# Mutating a minibinder against molybdopterin synthase

The target is molybdopterin synthase catalytic subunit 1 from Actinomycetes: MEEITIAAVRETPLSVDEVLDAVTDERAGGTAVFIGTVRDHDHGRDVAALAYSAHPTVEAQLRVIMEKVLSDTSAPGRPVLRMAAVHRVGQLGIGDKAVVVAAAAAHRQEAFEACRRLIDDLKAQVPIWKHQSFEDGADEWVGESGAP

The starting binder has 66 residues: LIVEEVDDDGNRYVADLDDYQQDEDPDFVWVRFIVYDPDGRGSGAAVLRMAREDLREFVEEERRRR

Predicted complex (target, then binder):
């Protein structure tokens, strides 16, 4: 689908500029981007390291999610024009970008709504898991909202 | 001017409309939202690019609600 310009999972650092370039469209009056970063605390504990892993079908499922968001957030005469999403997997440190998504639309309201819906639906549905290591030496698996 | 939008899942998007950044194109600006999950923990940031005229309209609408 021409509107979906990136639907990817990567093992290398993410580029916000790459994602923004991918959603550039001369018709867009609004562009939204969401940047999710690794935090240094979870449940009051200092996070030492974080790893993400993904099911082999993750990119196909991400595309399905993006197609639904595109359809749901486009309005007659107010289309969502471009969408892009990239999630990082592998070993991440505090402050690293775990996810970048963007949407461009004819107007700001649809761009913001599409971007917000995409992050929510991605967290709820995409088969990506995170594993956190804490400064006290403990490990645990922490599901993203709605992820297995 | 601090604004807040809450989505259907309870995530809060909070921005100061007076704290925008100018785009390279003089007709456009960027507004930064801090995103909090339903538990009140920060989960990221969103940045919205819009026409400068649209920001004025957004500010006017928010002031009418208050």
């Amino acid at each position: 689908m021409e509107e979906i310009t990136i639907a990817a999972v990567r093992e290398t650092p993410l580029s916000v500029d790459e994602v923004l370039d991918a959603v550039t469209d001369e018709r867009a009056g609004g562009t939204a981007v969401f940047i999710g970063t690794v935090r240094d605390h979870d449940h009051g504990r200092d996070v030492a390291a974080l790893a993400y892993s993904a099911h082999p079908t993750v990119e196909a499922q991400l595309r399905v999610i993006m197609e639904k968001v595109l359809s749901d957030t486009s309005a007659p005469g107010r289309p969502v024009l471009r969408m892009a999403a990239v999630h990082r997997v592998g070993q991440l440190g505090i402050g690293d970008k775990a996810v970048v998504v963007a949407a461009a639309a004819a107007h700001r309201q649809e761009a913001f709504e599409a971007c917000r819906r995409l992050i929510d639906d991605l967290k709820a549905q995409v088969p990506i898991w995170k594993h956190q290591s804490f400064e006290d030496g403990a490990d645990e698996w922490v599901g993203e909202s709605g992820a297995p | 001017l601090i604004v807040e939008e809450v989505d259907d899942d309870g995530n809060r998007y909070v921005a100061d409309l007076d704290d925008y950044q100018q785009d390279e194109d003089p007709d456009f600006v960027w507004v930064r939202f801090i995103v909090y999950d339903p538990d009140g923990r920060g989960s990221g940031a969103a940045v919205l690019r819009m026409a400068r005229e649209d920001l004025r309209e957004f500010v006017e609408e928010e002031r009418r609600r208050r």

The site includes a target strand, G29 to G36, which pairs with the binder's fourth strand. Nearby are a target helix bearing R108, F112, R116 and D120, and a loop bearing R39. All structures and binding effects here are computed and would need experiments to confirm them.

Each step mutates the template, meaning the best binder so far, and is compared with it.

Step 1. Is the R49N variant a stronger binder? R49, in strand 4, lies against target T31, and their backbones share a hydrogen bond. Prediction: no, it's weaker. No reliable pose emerges. Asparagine may be too short to replace arginine's packing.

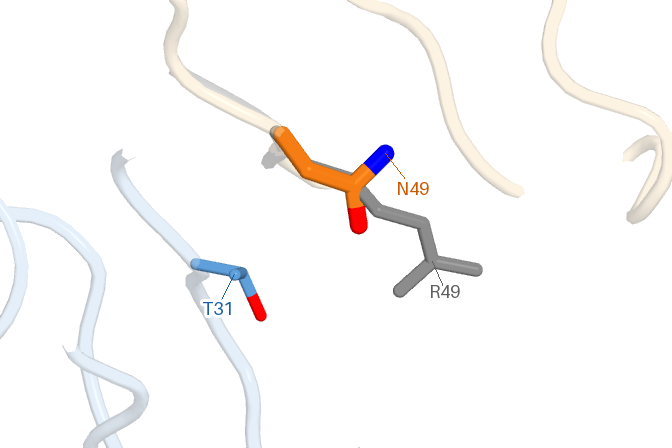
R49N beside target T31, with the old side chain gray, the new one orange and target residues blue. Only one of the repeated predictions is pictured each time, with dashes for its possible hydrogen bonds; only those that persist from model to model count as bonds in the text.

Step 2. Does V47L weaken or strengthen the binder's grip? V47, in strand 4, meets target V33 through both packing and a backbone hydrogen bond. Prediction: it strengthens it greatly, and V47L enters the template. Leucine makes the same contacts, though its longer reach may give a snugger hydrophobic fit.

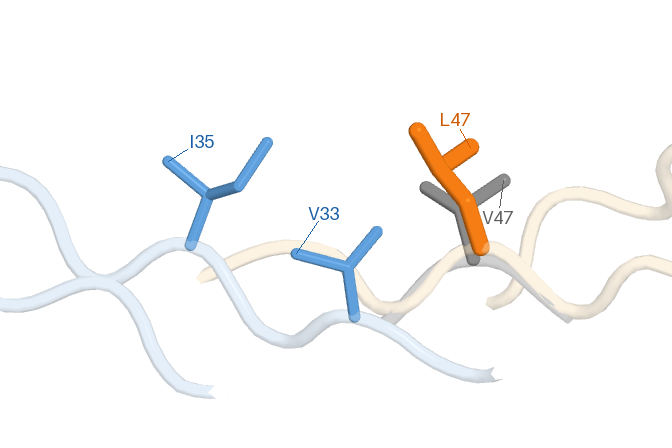
V47L with target V33 and I35.

Step 3. How does F58L affect the favourability of binding? F58, in the binder's helix, rests on target R108. Prediction: it is about the same, so the template stays. Leucine only grazes R108, while binder D7 and D54 gain salt bridges to target R116 and R108 respectively, perhaps compensating.

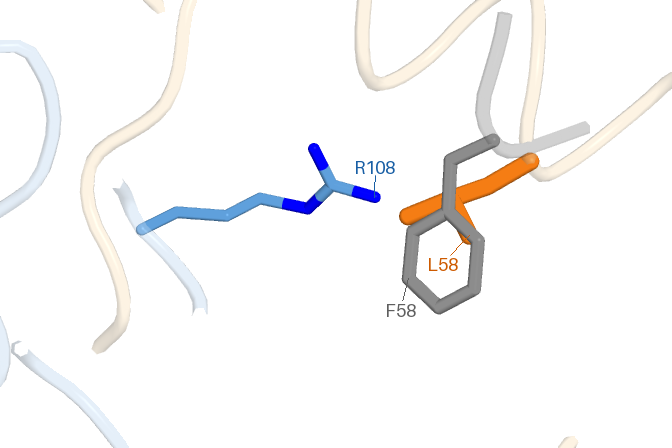
F58L with target R108.

Step 4. What happens to binding when R49D replaces the arginine lying against target T31? Prediction: it probably deteriorates sharply. Again the pose is uncertain. Aspartate, like asparagine, is short and a poor strand former, which may undermine the pairing.

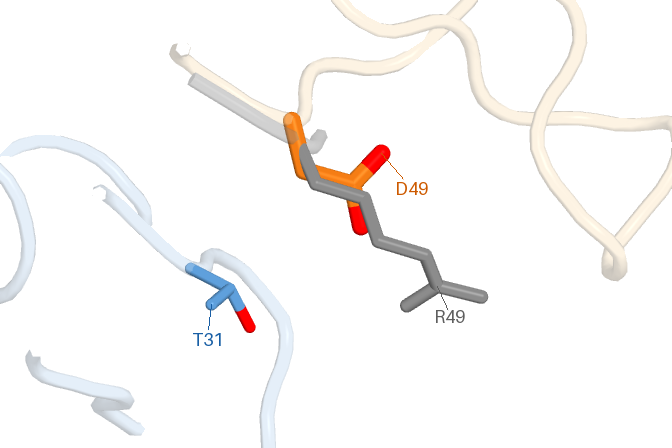
R49D with target T31.

Step 5. Is the G44R variant a stronger binder? G44, in strand 4, lightly touches target F34 and I35. Prediction: no, it's far weaker. The binder cannot be placed confidently, suggesting there is too little room for arginine.

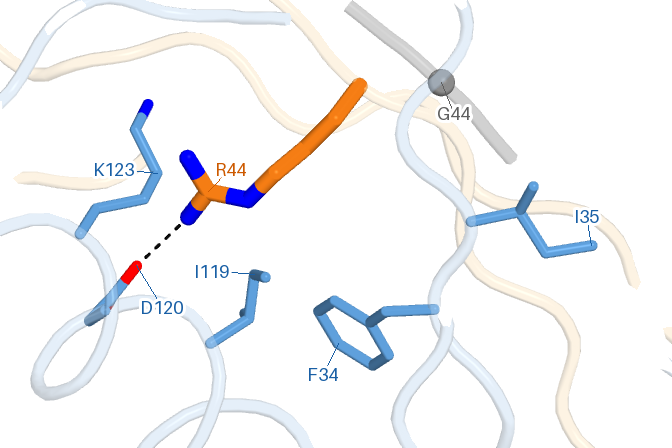
G44R with target F34, I35, I119, D120 and K123.

Step 6. Does A46K loosen or tighten the grip? A46, in strand 4, brushes target V33, F34 and F112. Prediction: it loosens it greatly. No dependable pose results. Burying a charge among these hydrophobic residues is likely costly.

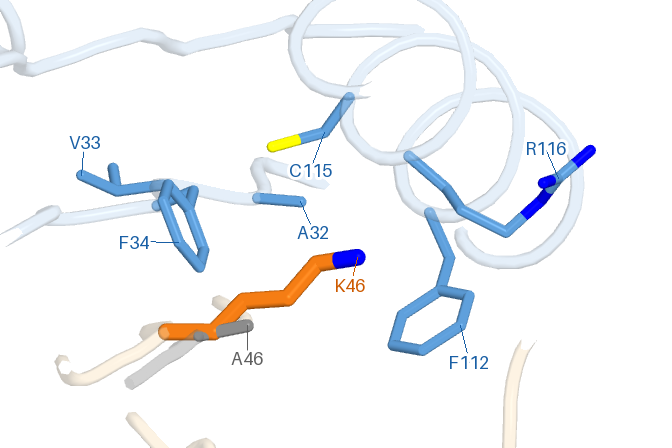
A46K with target A32, V33, F34, F112, C115 and R116.

Step 7. How does V35L/L47E affect the favourability of binding? V35, in strand 3, sits against target F34, and L47 against target V33. Prediction: it falls steeply. L35 still meets F34, and binder R41 gains contact with target H41, but E47 keeps only its backbone bond. Lost packing on V33 may contribute, though either mutation could be responsible.

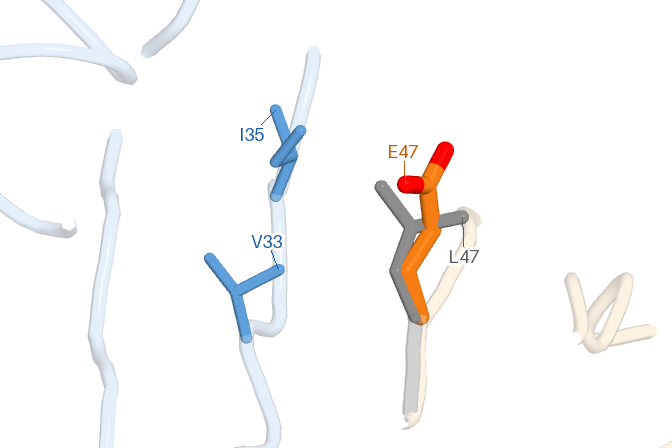
L47E with target V33 and I35.

Step 8. What happens when the binder carries D9N? D9 sits in a loop near target D120, another negative charge. Prediction: binding probably improves, and D9N joins the template. N9 hardly touches D120, so the benefit likely comes from removing repulsion.

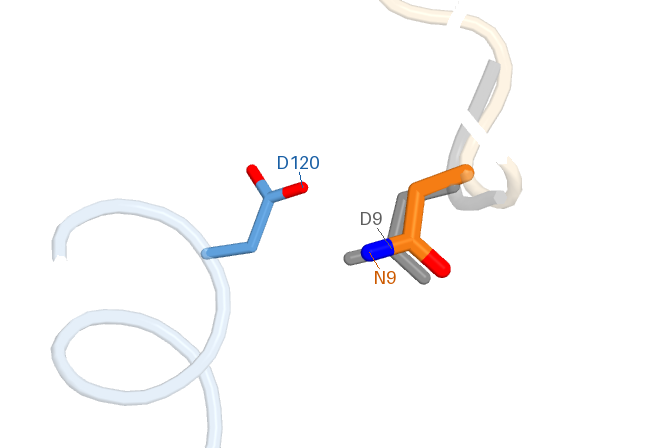
D9N with target D120.

Step 9. Is the D37L variant a stronger binder? Loop residue D37 forms a salt bridge with target R39. Prediction: no, it's much weaker. Leucine merely skims target K123. Binder D7 gains packing and a salt bridge with target R116, apparently too little to offset the lost charge pair.

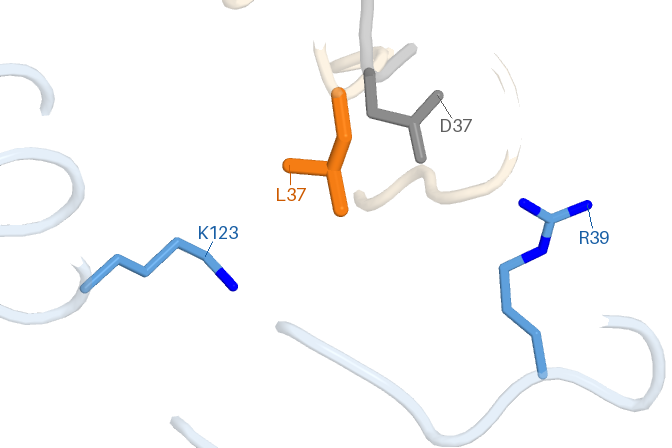
D37L with target R39 and K123.

Step 10. Does L47E alone weaken or strengthen the grip? L47 packs against target V33. Prediction: it weakens it. The backbone bond survives, but the packing goes, as does binder D37's bridge to target R39. Binder D7 and L48 gain contacts with target R116 and R108 respectively. A carboxylate seems a poor partner for hydrophobic V33.

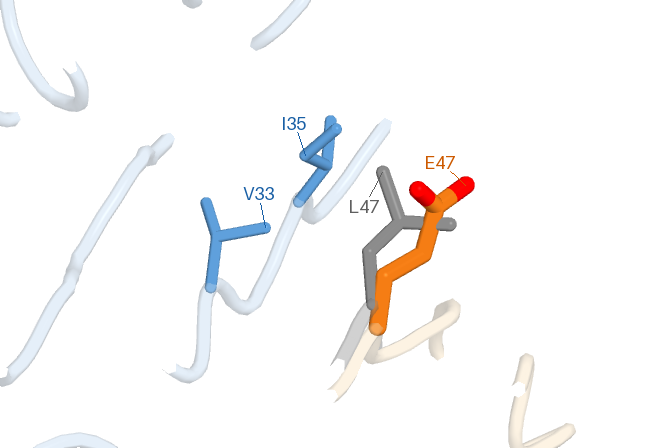
L47E with target V33 and I35.

Step 11. How is the favourability of binding affected by L47V, which shortens the side chain resting on target V33? Prediction: it drops a long way. Valine keeps the backbone bond but here loses the packing. Together with step 2, this suggests that reach matters as well as hydrophobicity. Meanwhile, binder D54 replaces F58 against target R108.

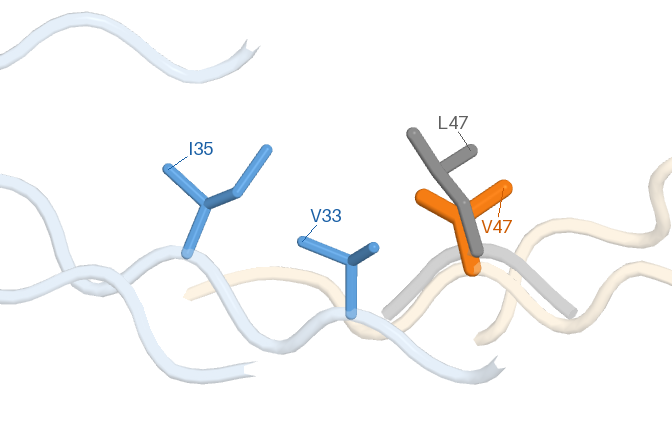
L47V with target V33 and I35.

Step 12. What happens when the binder carries A45E/A46M? In strand 4, A45 shares a backbone hydrogen bond with target I35, while A46 just reaches target V33, F34 and F112. Prediction: binding probably improves, and both mutations enter the template. E45 keeps the bond and adds packing on I35. M46 nestles among target A32, F112, C115 and R116, and binder D7 also meets R116. Methionine plausibly fills this pocket without lysine's charge penalty, but neither mutation is tested alone.

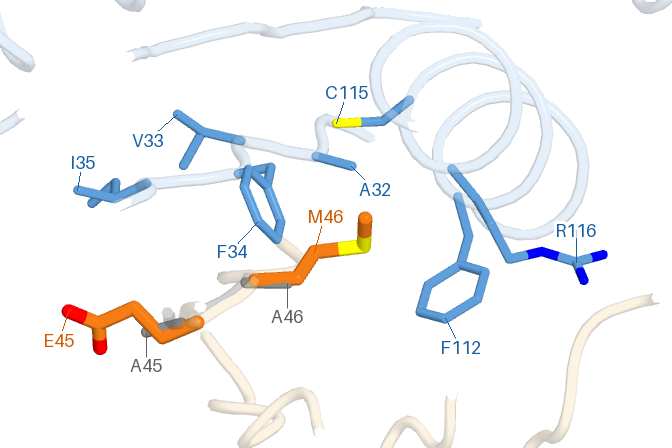
A45E/A46M with target A32, V33, F34, I35, F112, C115 and R116.

Step 13. Is the L48R/D54L variant a stronger binder? L48, in strand 4, lies against target A32 and F112, while helix residue D54 grazes target R108. Prediction: no, it's far weaker. The pose changes: R48 contacts target L20 and T24 and forms a salt bridge with D21, while L54 has no lasting contact. The hydrophobic patch may reject arginine, though D54L could contribute.

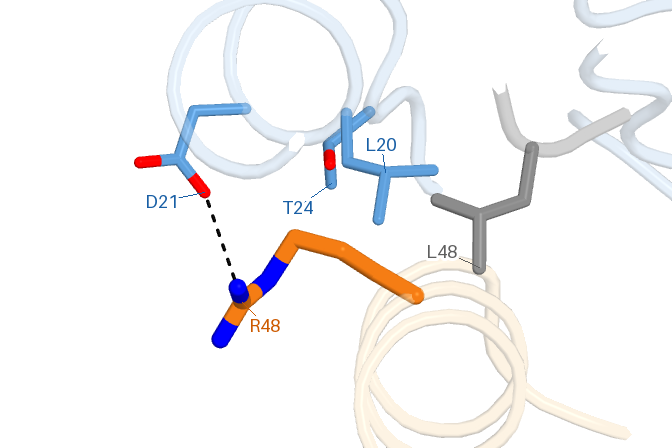
L48R with target L20, D21 and T24, with the old binder laid onto the new pose.

Step 14. Does F58M loosen or tighten the grip? In this template, F58 only brushes target R108. Prediction: neither, the grip is essentially unchanged, and F58 stays. M58 and binder D54 both pack against R108, with D54 adding a salt bridge. As in step 3, rearranged contacts here seem to matter little.

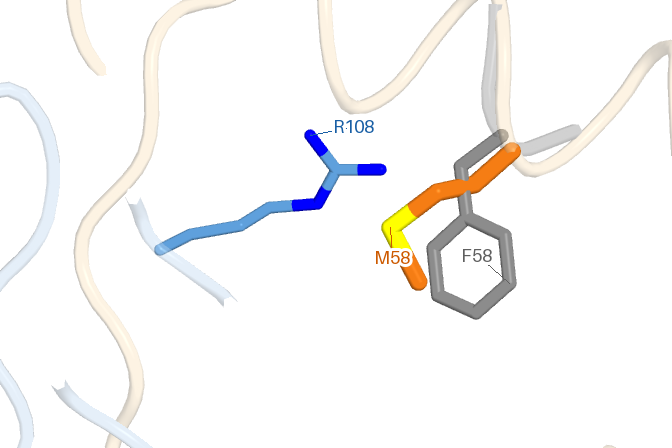
F58M with target R108.

Step 15. How does G42I affect the favourability of binding? Loop residue G42 has only slight contact with target R39. Prediction: it is practically unaffected, so glycine stays. Isoleucine packs against R39, but the added contact brings no evident benefit.

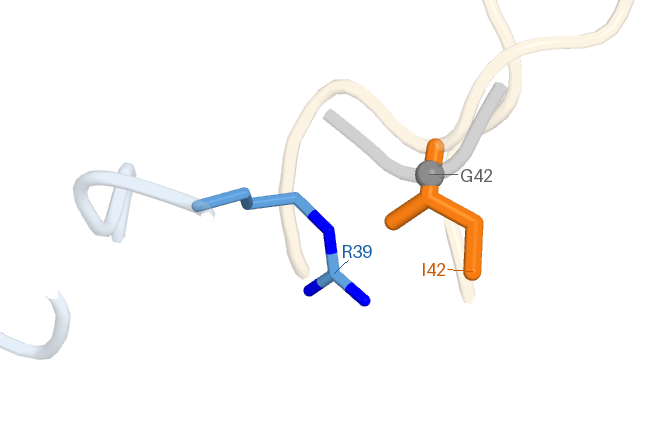
G42I with target R39.

Step 16. What happens when the binder carries Y13G/F58L? Y13, in strand 2, covers target F112 and R116, while F58 skims target R108. Prediction: binding probably deteriorates badly. G13 makes no stable contact, and L58 still skims R108. Binder V35 shifts from target F34 to R116, binder D7 and E45 lose their packing, and binder D54 bridges to R108. Since F58L was neutral on an earlier template, losing the tyrosine ring is the likelier cause.

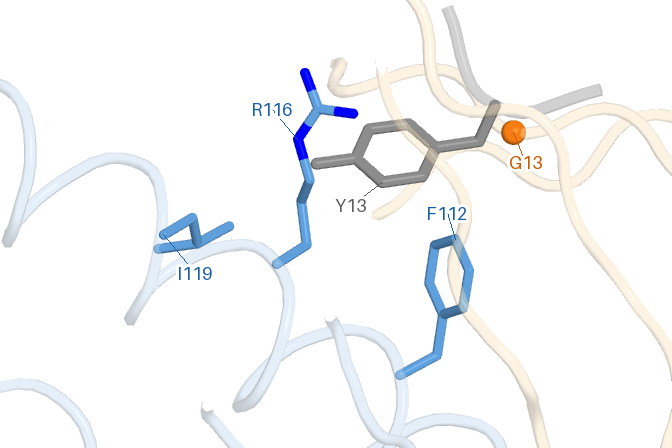
Y13G with target F112, R116 and I119.

Step 17. Is the D37E/D54P variant a stronger binder? Here D37 and D54 only lightly touch target R39 and R108 respectively. Prediction: no, it's weaker. E37 forms a salt bridge with target K123, P54 still grazes R108, and binder M46 loses its packing on target A32. Proline may disturb the helix, or glutamate may redirect the loop.

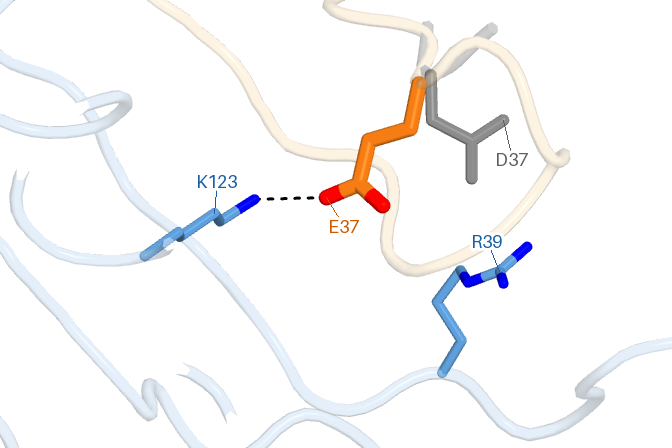
D37E with target R39 and K123.

Step 18. Does F33I/L48Q weaken or strengthen the grip? F33, in strand 3, rests on target F112, and L48 on target A32 and F112. Prediction: it weakens it. I33 still meets F112, but Q48 trades its packing for a hydrogen bond to target R108's backbone, and binder M46 slips off target R116. Reduced hydrophobic cover is a plausible cause, although the two mutations' effects cannot be separated.

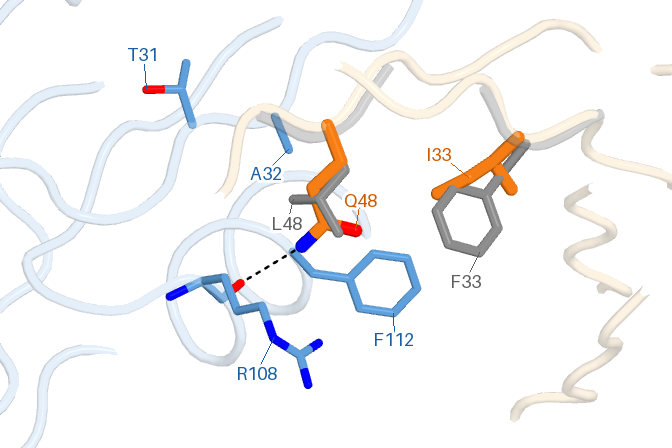
F33I/L48Q with target T31, A32, R108 and F112.

The best design is the step 12 template, carrying D9N/A45E/A46M/V47L: LIVEEVDDNGNRYVADLDDYQQDEDPDFVWVRFIVYDPDGRGSGEMLLRMAREDLREFVEEERRRR

Its interface is modelled with confidence, and it is predicted to bind far better than the start.

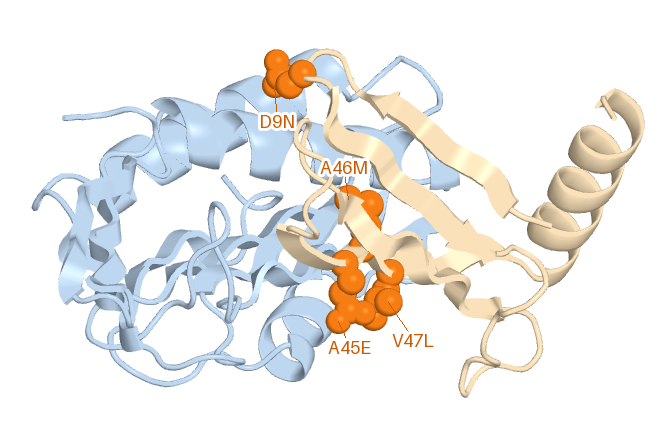
The final complex, with the target pale blue, the binder pale orange and the side chains of D9N/A45E/A46M/V47L as orange spheres.

So what does this target want? The predictions favour a binder strand whose positions 45, 47 and 49 pair with the backbones of target I35, V33 and T31. Among the residues tried, they prefer leucine at 47, arginine at 49, glycine at 44, and glutamate at 45 together with methionine at 46. Binder Y13, F33, M46 and L48 supply aromatic and hydrophobic cover for target F112. In the binder's loops, the predictions favour neutral asparagine at 9, near target D120, and keeping aspartate at 37, near target R39.

They argue against arginine at binder position 44, lysine at 46, valine or glutamate at 47, short polar residues at 49 and leucine at 37. Paired mutations also caution against removing the ring at 13 or making 48 polar. Positions 42 and 58 tolerate the single mutations tried, with little change in predicted binding.